Replacements in a minibinder against a Mesorhizobium DUF3606 protein

The target is a DUF3606 domain-containing protein from Mesorhizobium.

Target sequence: MADDSAEHVFRNPNRVSADEAYEVGYFAGVNGITEDQVRALIKLHGEDVVVLVIEARKLREPEQHPLPSVPL

Starting binder sequence: SDASPEEIEELVEELKEVIEEYKRLKAAVAAELDDEDDDDEYERLITKLYIIDYAIANLEALLERVKENGNKEIVESVREYVKGSKEFLKELAN

The predicted pose of the binder on its target:
Amino acid sequence: MADDSAEHVFRNPNRVSADEAYEVGYFAGVNGITEDQVRALIKLHGEDVVVLVIEARKLREPEQHPLPSVPL
Amino acid sequence: SDASPEEIEELVEELKEVIEEYKRLKAAVAAELDDEDDDDEYERLITKLYIIDYAIANLEALLERVKENGNKEIVESVREYVKGSKEFLKELAN
């Protein structure tokens, strides 16, 4: 009788743990950023994989200066 | 801004397809594992299965998020993730 416990497939099904080397390495590789960048994102934004995918894209697309006719 | 229903549905189908590809690779790796006697190769295959399961879990989380609320930022970010995930799948398979 371990319904809630038995449902546990991964400790982190929707998360990237900074303490799990293979999770950090995998996420870095798929998202085209470094492992140090992954750890920095986790520190800033938490471990939610959806949030981290959004933020990783921002790192690959360097911050742009405003266009001359369309400032921020 | 919201992504169109067509963009969302296309991405959902793409996610489902790549998840199925990872599941097929998982089955192939599991079959290799059954025949492996070398300790180092055994550990490599076990690690590979672990990574595949983690990849599937990540893709399923993204699939659910896109289905729940697929705004333009989420759809574009996940579309790029899927491209990277497909490239990673090719590397795992080779």

Every structure here, and every gain, loss or lack of change, is estimated by computation rather than measured.

Variant 1. With A61S and R65Y, the binder scores far below the starting design, our first baseline. In that design, Ala61 and Arg65 of the binder's second helix rest against target Asn14 and Val50, respectively. The replacements add a hydroxyl and exchange a flexible cation for an aromatic ring. The variant has no reliable modelled placement, so the cause is unclear. Neither replacement is kept.

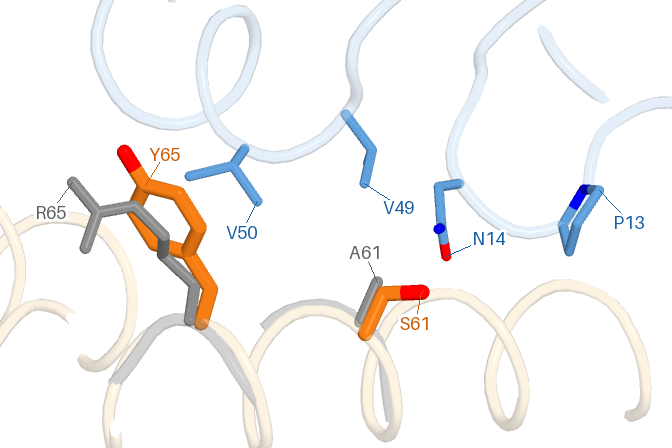
A61S and R65Y, overlaid on the earlier pose near target Pro13, Asn14, Val49 and Val50, with old side chains gray, new ones orange and target residues blue. Throughout, dashed lines are the polar contacts of just the one model drawn; the text follows the consensus of the predictions, so the two can differ.

Variant 2. Y54L and A55G, also in the second helix, are predicted to boost binding. Binder Tyr54 hydrogen-bonds to the target's Arg15 backbone and lies against Glu23 and Tyr26; leucine gives up that bond and meets target Tyr22 and Glu23. Gly55 has only a trace of alanine's contact with target Tyr26, which now touches binder Ile51 and hydrogen-bonds to the binder's own Tyr22. The smaller side chains may let this ring settle better, though their contributions cannot be separated. This becomes the baseline.

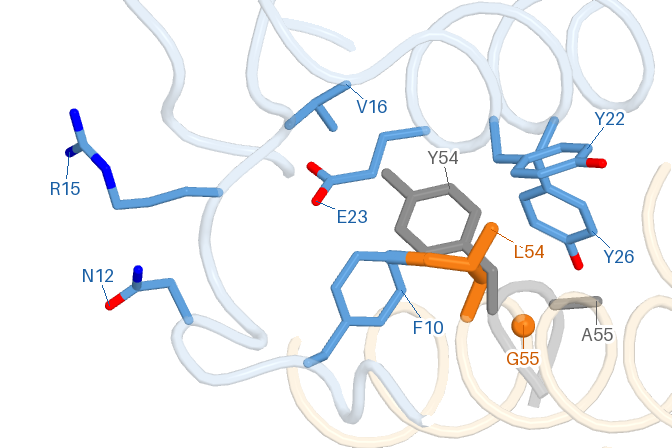
Y54L and A55G, with target residues including Arg15, Tyr22, Glu23 and Tyr26.

Variant 3. T47N with L54P scores about level with the baseline. Binder Asn47 hydrogen-bonds to target Tyr22, where threonine makes a packing contact, and Pro54 retains leucine's contacts with target Tyr22 and Glu23. Proline usually strains a helix, but a compact nonpolar side chain seems sufficient here. The baseline stands.

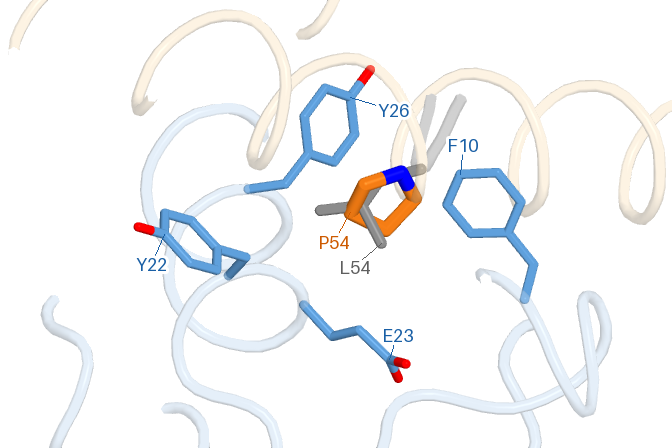
L54P beside target Phe10, Tyr22, Glu23 and Tyr26.

Variant 4. N58W and S77M make the binder much less likely to bind, by the model. Binder Asn58 hydrogen-bonds to the target's Pro13 backbone; tryptophan bonds to the Arg15 backbone instead and spreads across Val16, Glu23, Tyr26, Phe27 and Val49. In the binder's third helix, Met77 keeps serine's contacts with target Ile54 and Arg57 but loses Val53. The salt bridge from binder Arg65 to target Asp48 also disappears, suggesting that added bulk displaces neighboring contacts. Both are dropped.

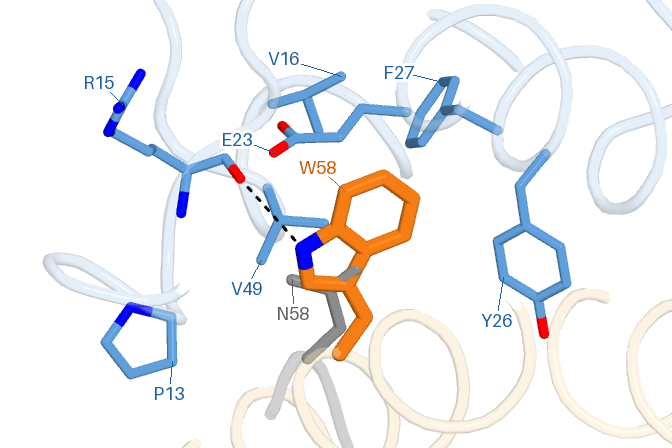
N58W among target Pro13, Arg15, Val16, Glu23, Tyr26, Phe27 and Val49.

Variant 5. The combination of D38G, A57D, N58I and E76D scores above the baseline. Binder Asp57 trades alanine's contacts with target Phe10 and Pro13 for a salt bridge to Arg11. Ile58 exchanges the backbone hydrogen bond for nonpolar contact with target Tyr26, and binder Leu62 gains target Val49. The shorter Asp76 loses glutamate's bridge to target Arg57, while binder loop position 38 has no lasting contact in either form. Better nonpolar packing or the new charge pair could explain the gain. All four enter the baseline.

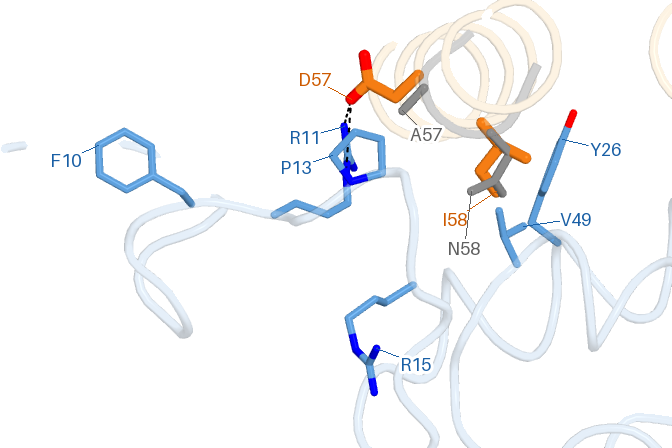
N58I and A57D, with target residues including Phe10, Arg11, Pro13 and Tyr26.

Variant 6. A61Y plus S85D is predicted to be very harmful. Binder Ala61 sits against the target loop at Pro13 and Asn14, and Ser85 just grazes target Tyr26 and Val30. The model cannot place this variant with confidence. Tyrosine may be too large for the loop, or aspartate's charge may be unwelcome beside a largely nonpolar surface. We discard the pair.

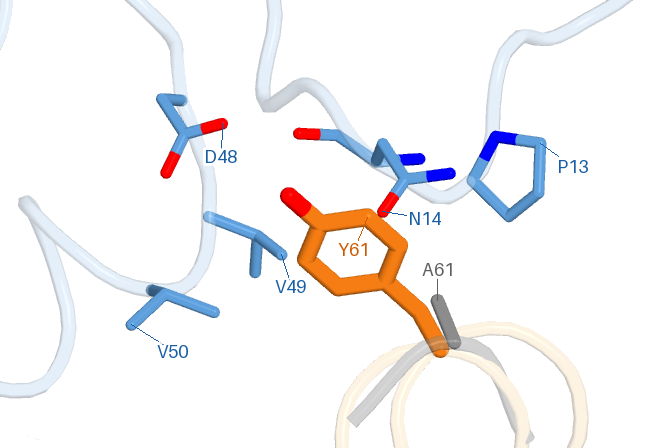
A61Y overlaid on the earlier pose, near target Pro13, Asn14, Asp48, Val49 and Val50.

Variant 7. I51T and R65A together score far below the baseline. Binder Ile51 touches both target Tyr22 and Tyr26, whereas the smaller, more polar threonine reaches only Tyr26. Binder Arg65 hydrogen-bonds to target Asn14, forms a salt bridge with Asp48 and lies along Val50; alanine keeps only Val50. Either loss could account for the drop, and neither replacement goes forward.

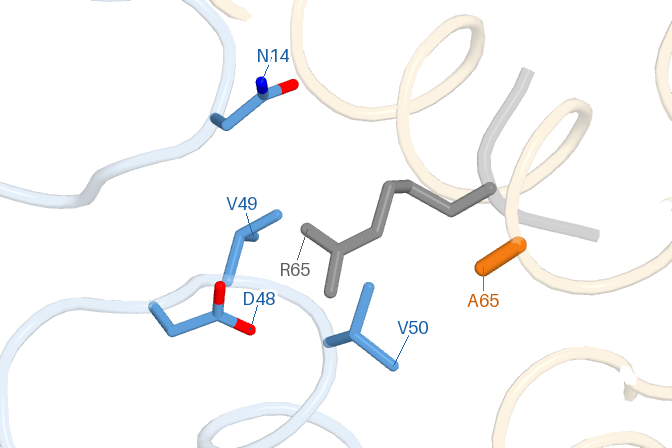
R65A facing target Asn14, Asp48, Val49 and Val50.

Variant 8. V18I and D76E are predicted to be harmless. Position 18, in the binder's first helix, makes no sustained target contact before or after. Glu76 regains the salt bridge to target Arg57, while binder Glu80 comes near the like-charged target Glu61. The bridge may be worth little, or that repulsion may offset it. The baseline is unchanged.

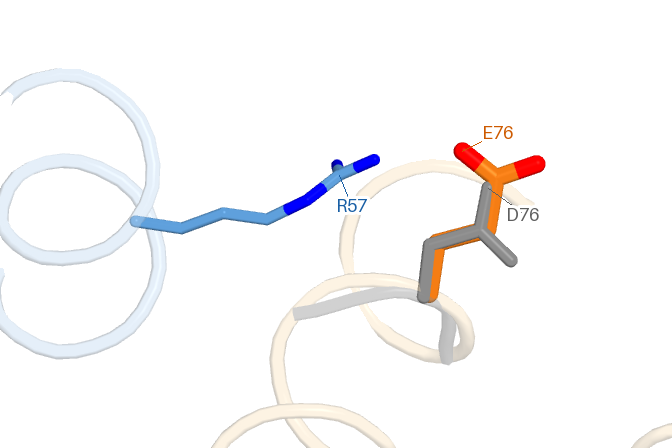
D76E next to target Arg57.

Variant 9. With L62I and F88I, predicted binding stays about the same. Binder Leu62 spans target Val49, Val50 and Val53, while isoleucine holds only Val49. Ile88 covers target Tyr26, Gly29 and Val30 just as phenylalanine does, so an aromatic ring seems unnecessary there. Binder Arg65 loses its hydrogen bond to target Asn14 at no evident net cost. We stay with the baseline.

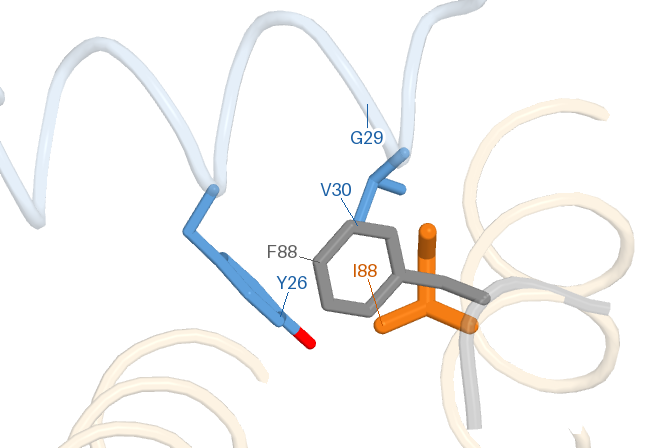
F88I against target Tyr26, Gly29 and Val30.

Variant 10. T47A and Y81R are predicted to diminish binding sharply. In the baseline, binder Thr47 touches target Tyr22, and Tyr81 nestles among target Phe27, Val30, Asn31 and Val53. No dependable binding arrangement emerges for the variant. Putting a charge into that mostly hydrophobic site is a plausible cause, although trimming Thr47 may contribute. Both are set aside.

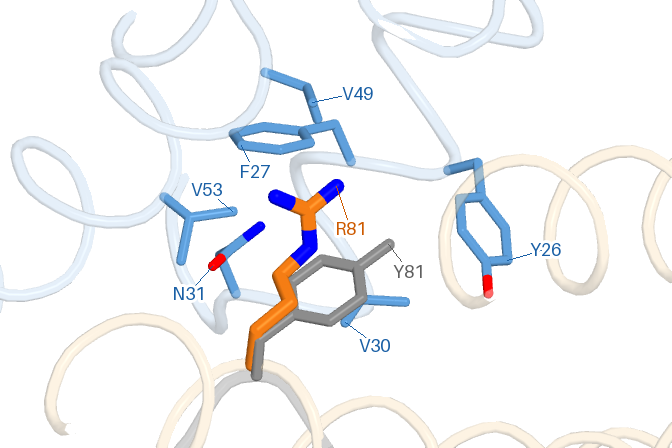
Y81R overlaid on the earlier pose, with target residues including Phe27, Val30, Asn31 and Val53.

Variant 11. A61S with A93E scores on a par with the baseline. Binder Ser61 stays against target Pro13, as alanine does, and adds hydrogen bonds to its backbone and to Asn14, while binder Arg65 loses its own bond to Asn14. Position 93, near the binder's end, has no persistent contact either way. Serine's acceptability here points to R65Y as the problem in variant 1, though the baseline has since changed. Neither replacement is adopted.

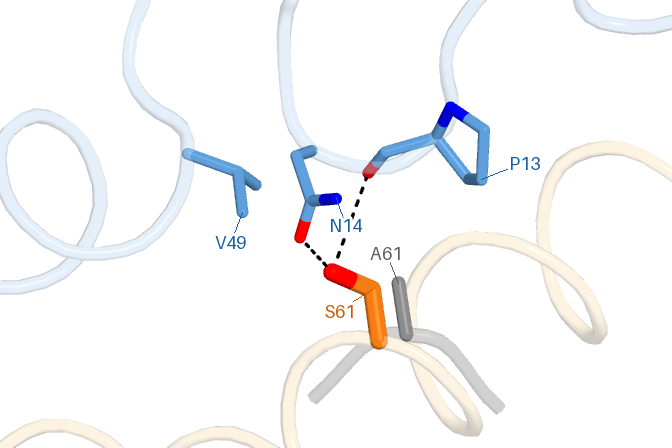
A61S beside target Pro13, Asn14 and Val49.

Variant 12. Y50L and R65N leave the binder less likely to bind, according to the model. Binder Tyr50 leans on target Tyr22, which leucine scarcely reaches, and binder Thr47 loses that ring too. The short, neutral Asn65 retains target Val50 but lacks arginine's links to Asp48 and Asn14. Both sites plausibly contribute, and the baseline remains.

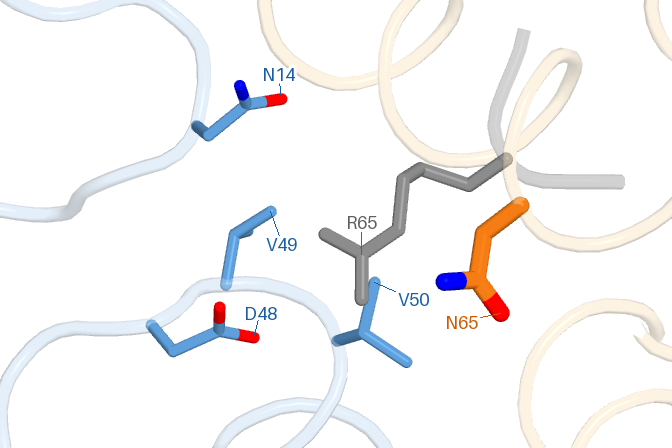
R65N near target Asn14, Asp48, Val49 and Val50.

Variant 13. The set L54M, A61L, S85T and F88L scores far below the baseline. Binder Met54 keeps leucine's contacts with target Arg11 and Glu23 but swaps Tyr22 for Tyr26. Leu61 meets target Asn14 and Val49, leaving Pro13, and neighboring binder Leu62 loses Val49 and Val53. Thr85, like serine, only brushes target Tyr26 and Val30, and Leu88 lacks phenylalanine's contact with target Gly29. Crowding at binder position 61 would fit variants 6 and 11, but is not isolated here. None is retained.

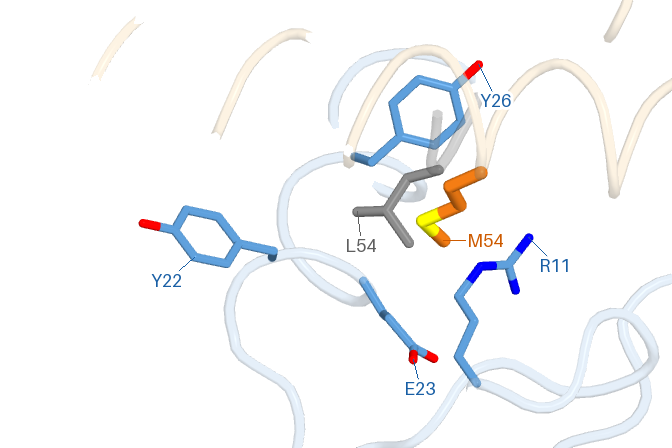
L54M with target Arg11, Tyr22, Glu23 and Tyr26.

Variant 14. D39S and D57S are predicted to be neutral. Binder position 39 has no stable contact with either side chain. Ser57 hydrogen-bonds to target Arg11 in place of aspartate's salt bridge, suggesting that a small polar partner serves about as well as a charged one. The baseline carries on.

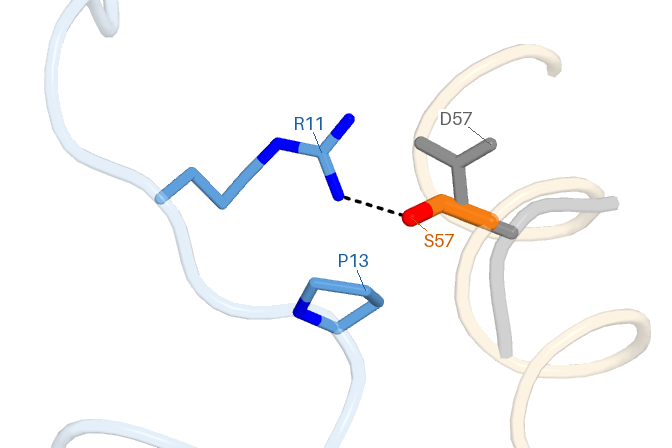
D57S near target Arg11 and Pro13.

Variant 15. Combining D53E, L54M, G55I and R65W is predicted to be strongly harmful, and the binder's placement becomes uncertain. In the baseline, binder Asp53 skims target Arg11, Leu54 touches Arg11, Tyr22 and Glu23, and Gly55 grazes Tyr26. Isoleucine could crowd that last ring, and tryptophan cannot supply binder Arg65's charge pairing with target Asp48. The effects cannot be disentangled, and all four are discarded.

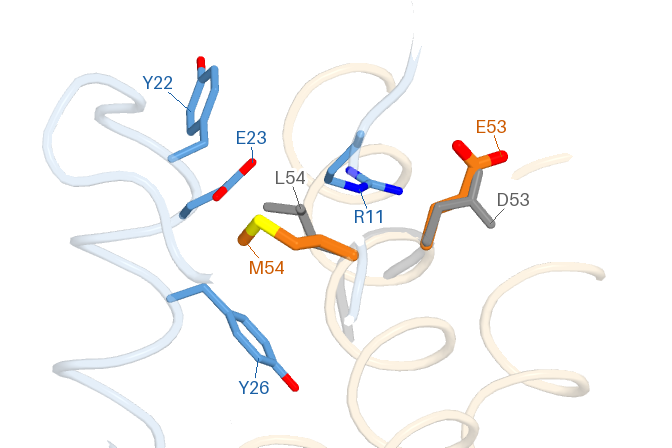
L54M and D53E overlaid on the earlier pose, near target Arg11, Tyr22, Glu23 and Tyr26.

Variant 16. With R65L, E73L, S77D and E80Q, the model finds binding far less likely and offers no trustworthy complex. The replacements remove the charges behind the salt bridges from binder Arg65, Glu73 and Glu80 to target Asp48, Lys58 and Arg60, respectively. They also put an acid where binder Ser77 meets target Val53, Ile54 and Arg57. Lost charge pairs and a partly buried carboxylate are both possible causes. The baseline holds.

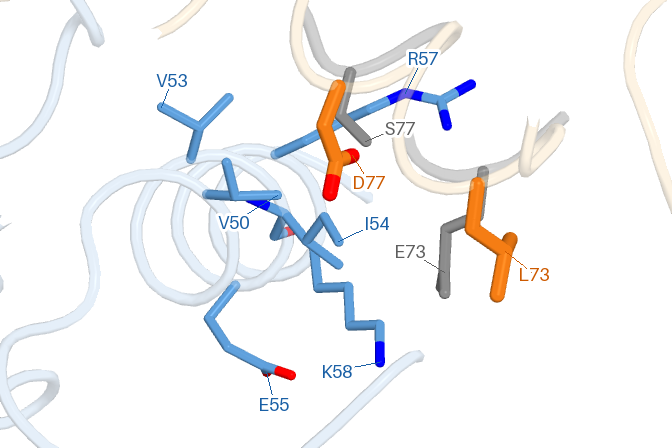
S77D and E73L overlaid on the earlier pose, with target residues including Val53, Ile54, Arg57 and Lys58.

Variant 17. R65E with D76E scores below the baseline. Binder Glu65 still touches target Val50 but loses arginine's links to Asn14 and Asp48, and carries the same charge as the latter. Glu76 again bridges to target Arg57. Since D76E is tolerated in variant 8, the charge reversal is the likely cause. Neither is kept.

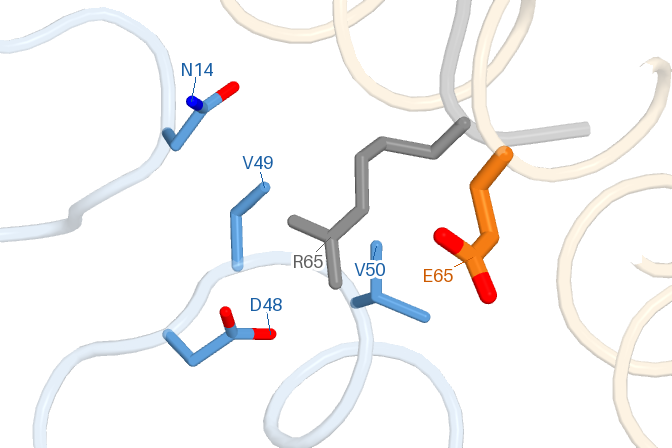
R65E facing target Asn14, Asp48, Val49 and Val50.

Variant 18. D53Q and R65N are predicted to diminish binding. Binder Gln53 loses aspartate's marginal contact with target Arg11, and Asn65 again keeps Val50 without engaging Asp48 or Asn14. With so little contact at position 53, the missing arginine is the more probable explanation. The pair is dropped.

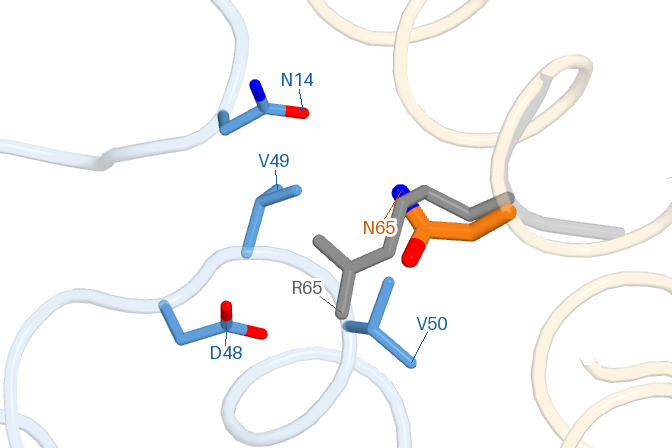
R65N alongside target Asn14, Asp48, Val49 and Val50.

The best design is variant 5, carrying D38G, Y54L, A55G, A57D, N58I and E76D. It scores far above the start, with a confidently predicted interface.

Final binder sequence: SDASPEEIEELVEELKEVIEEYKRLKAAVAAELDDEDGDDEYERLITKLYIIDLGIDILEALLERVKENGNKEIVDSVREYVKGSKEFLKELAN

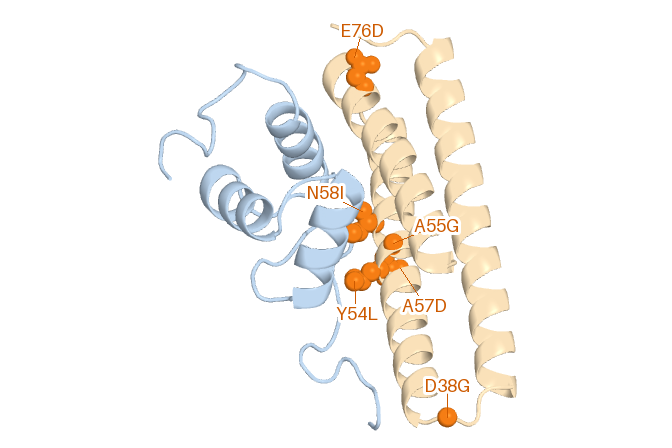
The final complex, with the target pale blue, the binder pale orange and side chains that differ from the start as orange spheres.

The predictions favor a binder that covers target Tyr22 and Tyr26 with moderately sized nonpolar side chains, Ile51, Leu54 and Ile58, leaving room at Gly55 and flanking them with Thr47, Tyr50 and the binder's own Tyr22. Binder Tyr81 fills the site around target Phe27, Val30 and Val53, and positions 62 and 88 accept isoleucine as well as their original hydrophobic residues. Toward the target's Arg11 to Asn14 loop, small residues are favored: aspartate or serine at binder position 57, alanine or serine at 61.

The most consistent preference is for binder Arg65 opposite target Asp48, since every variant replacing it scores lower. The favored design also keeps binder Glu73 and Glu80 opposite target Lys58 and Arg60, whereas a salt bridge from position 76 appears optional. The predictions caution against bulk at binder positions 55, 58, 61 and 77, and against charge at 77, 81 and 85. Because replacements always come in combination, these assignments remain inferences.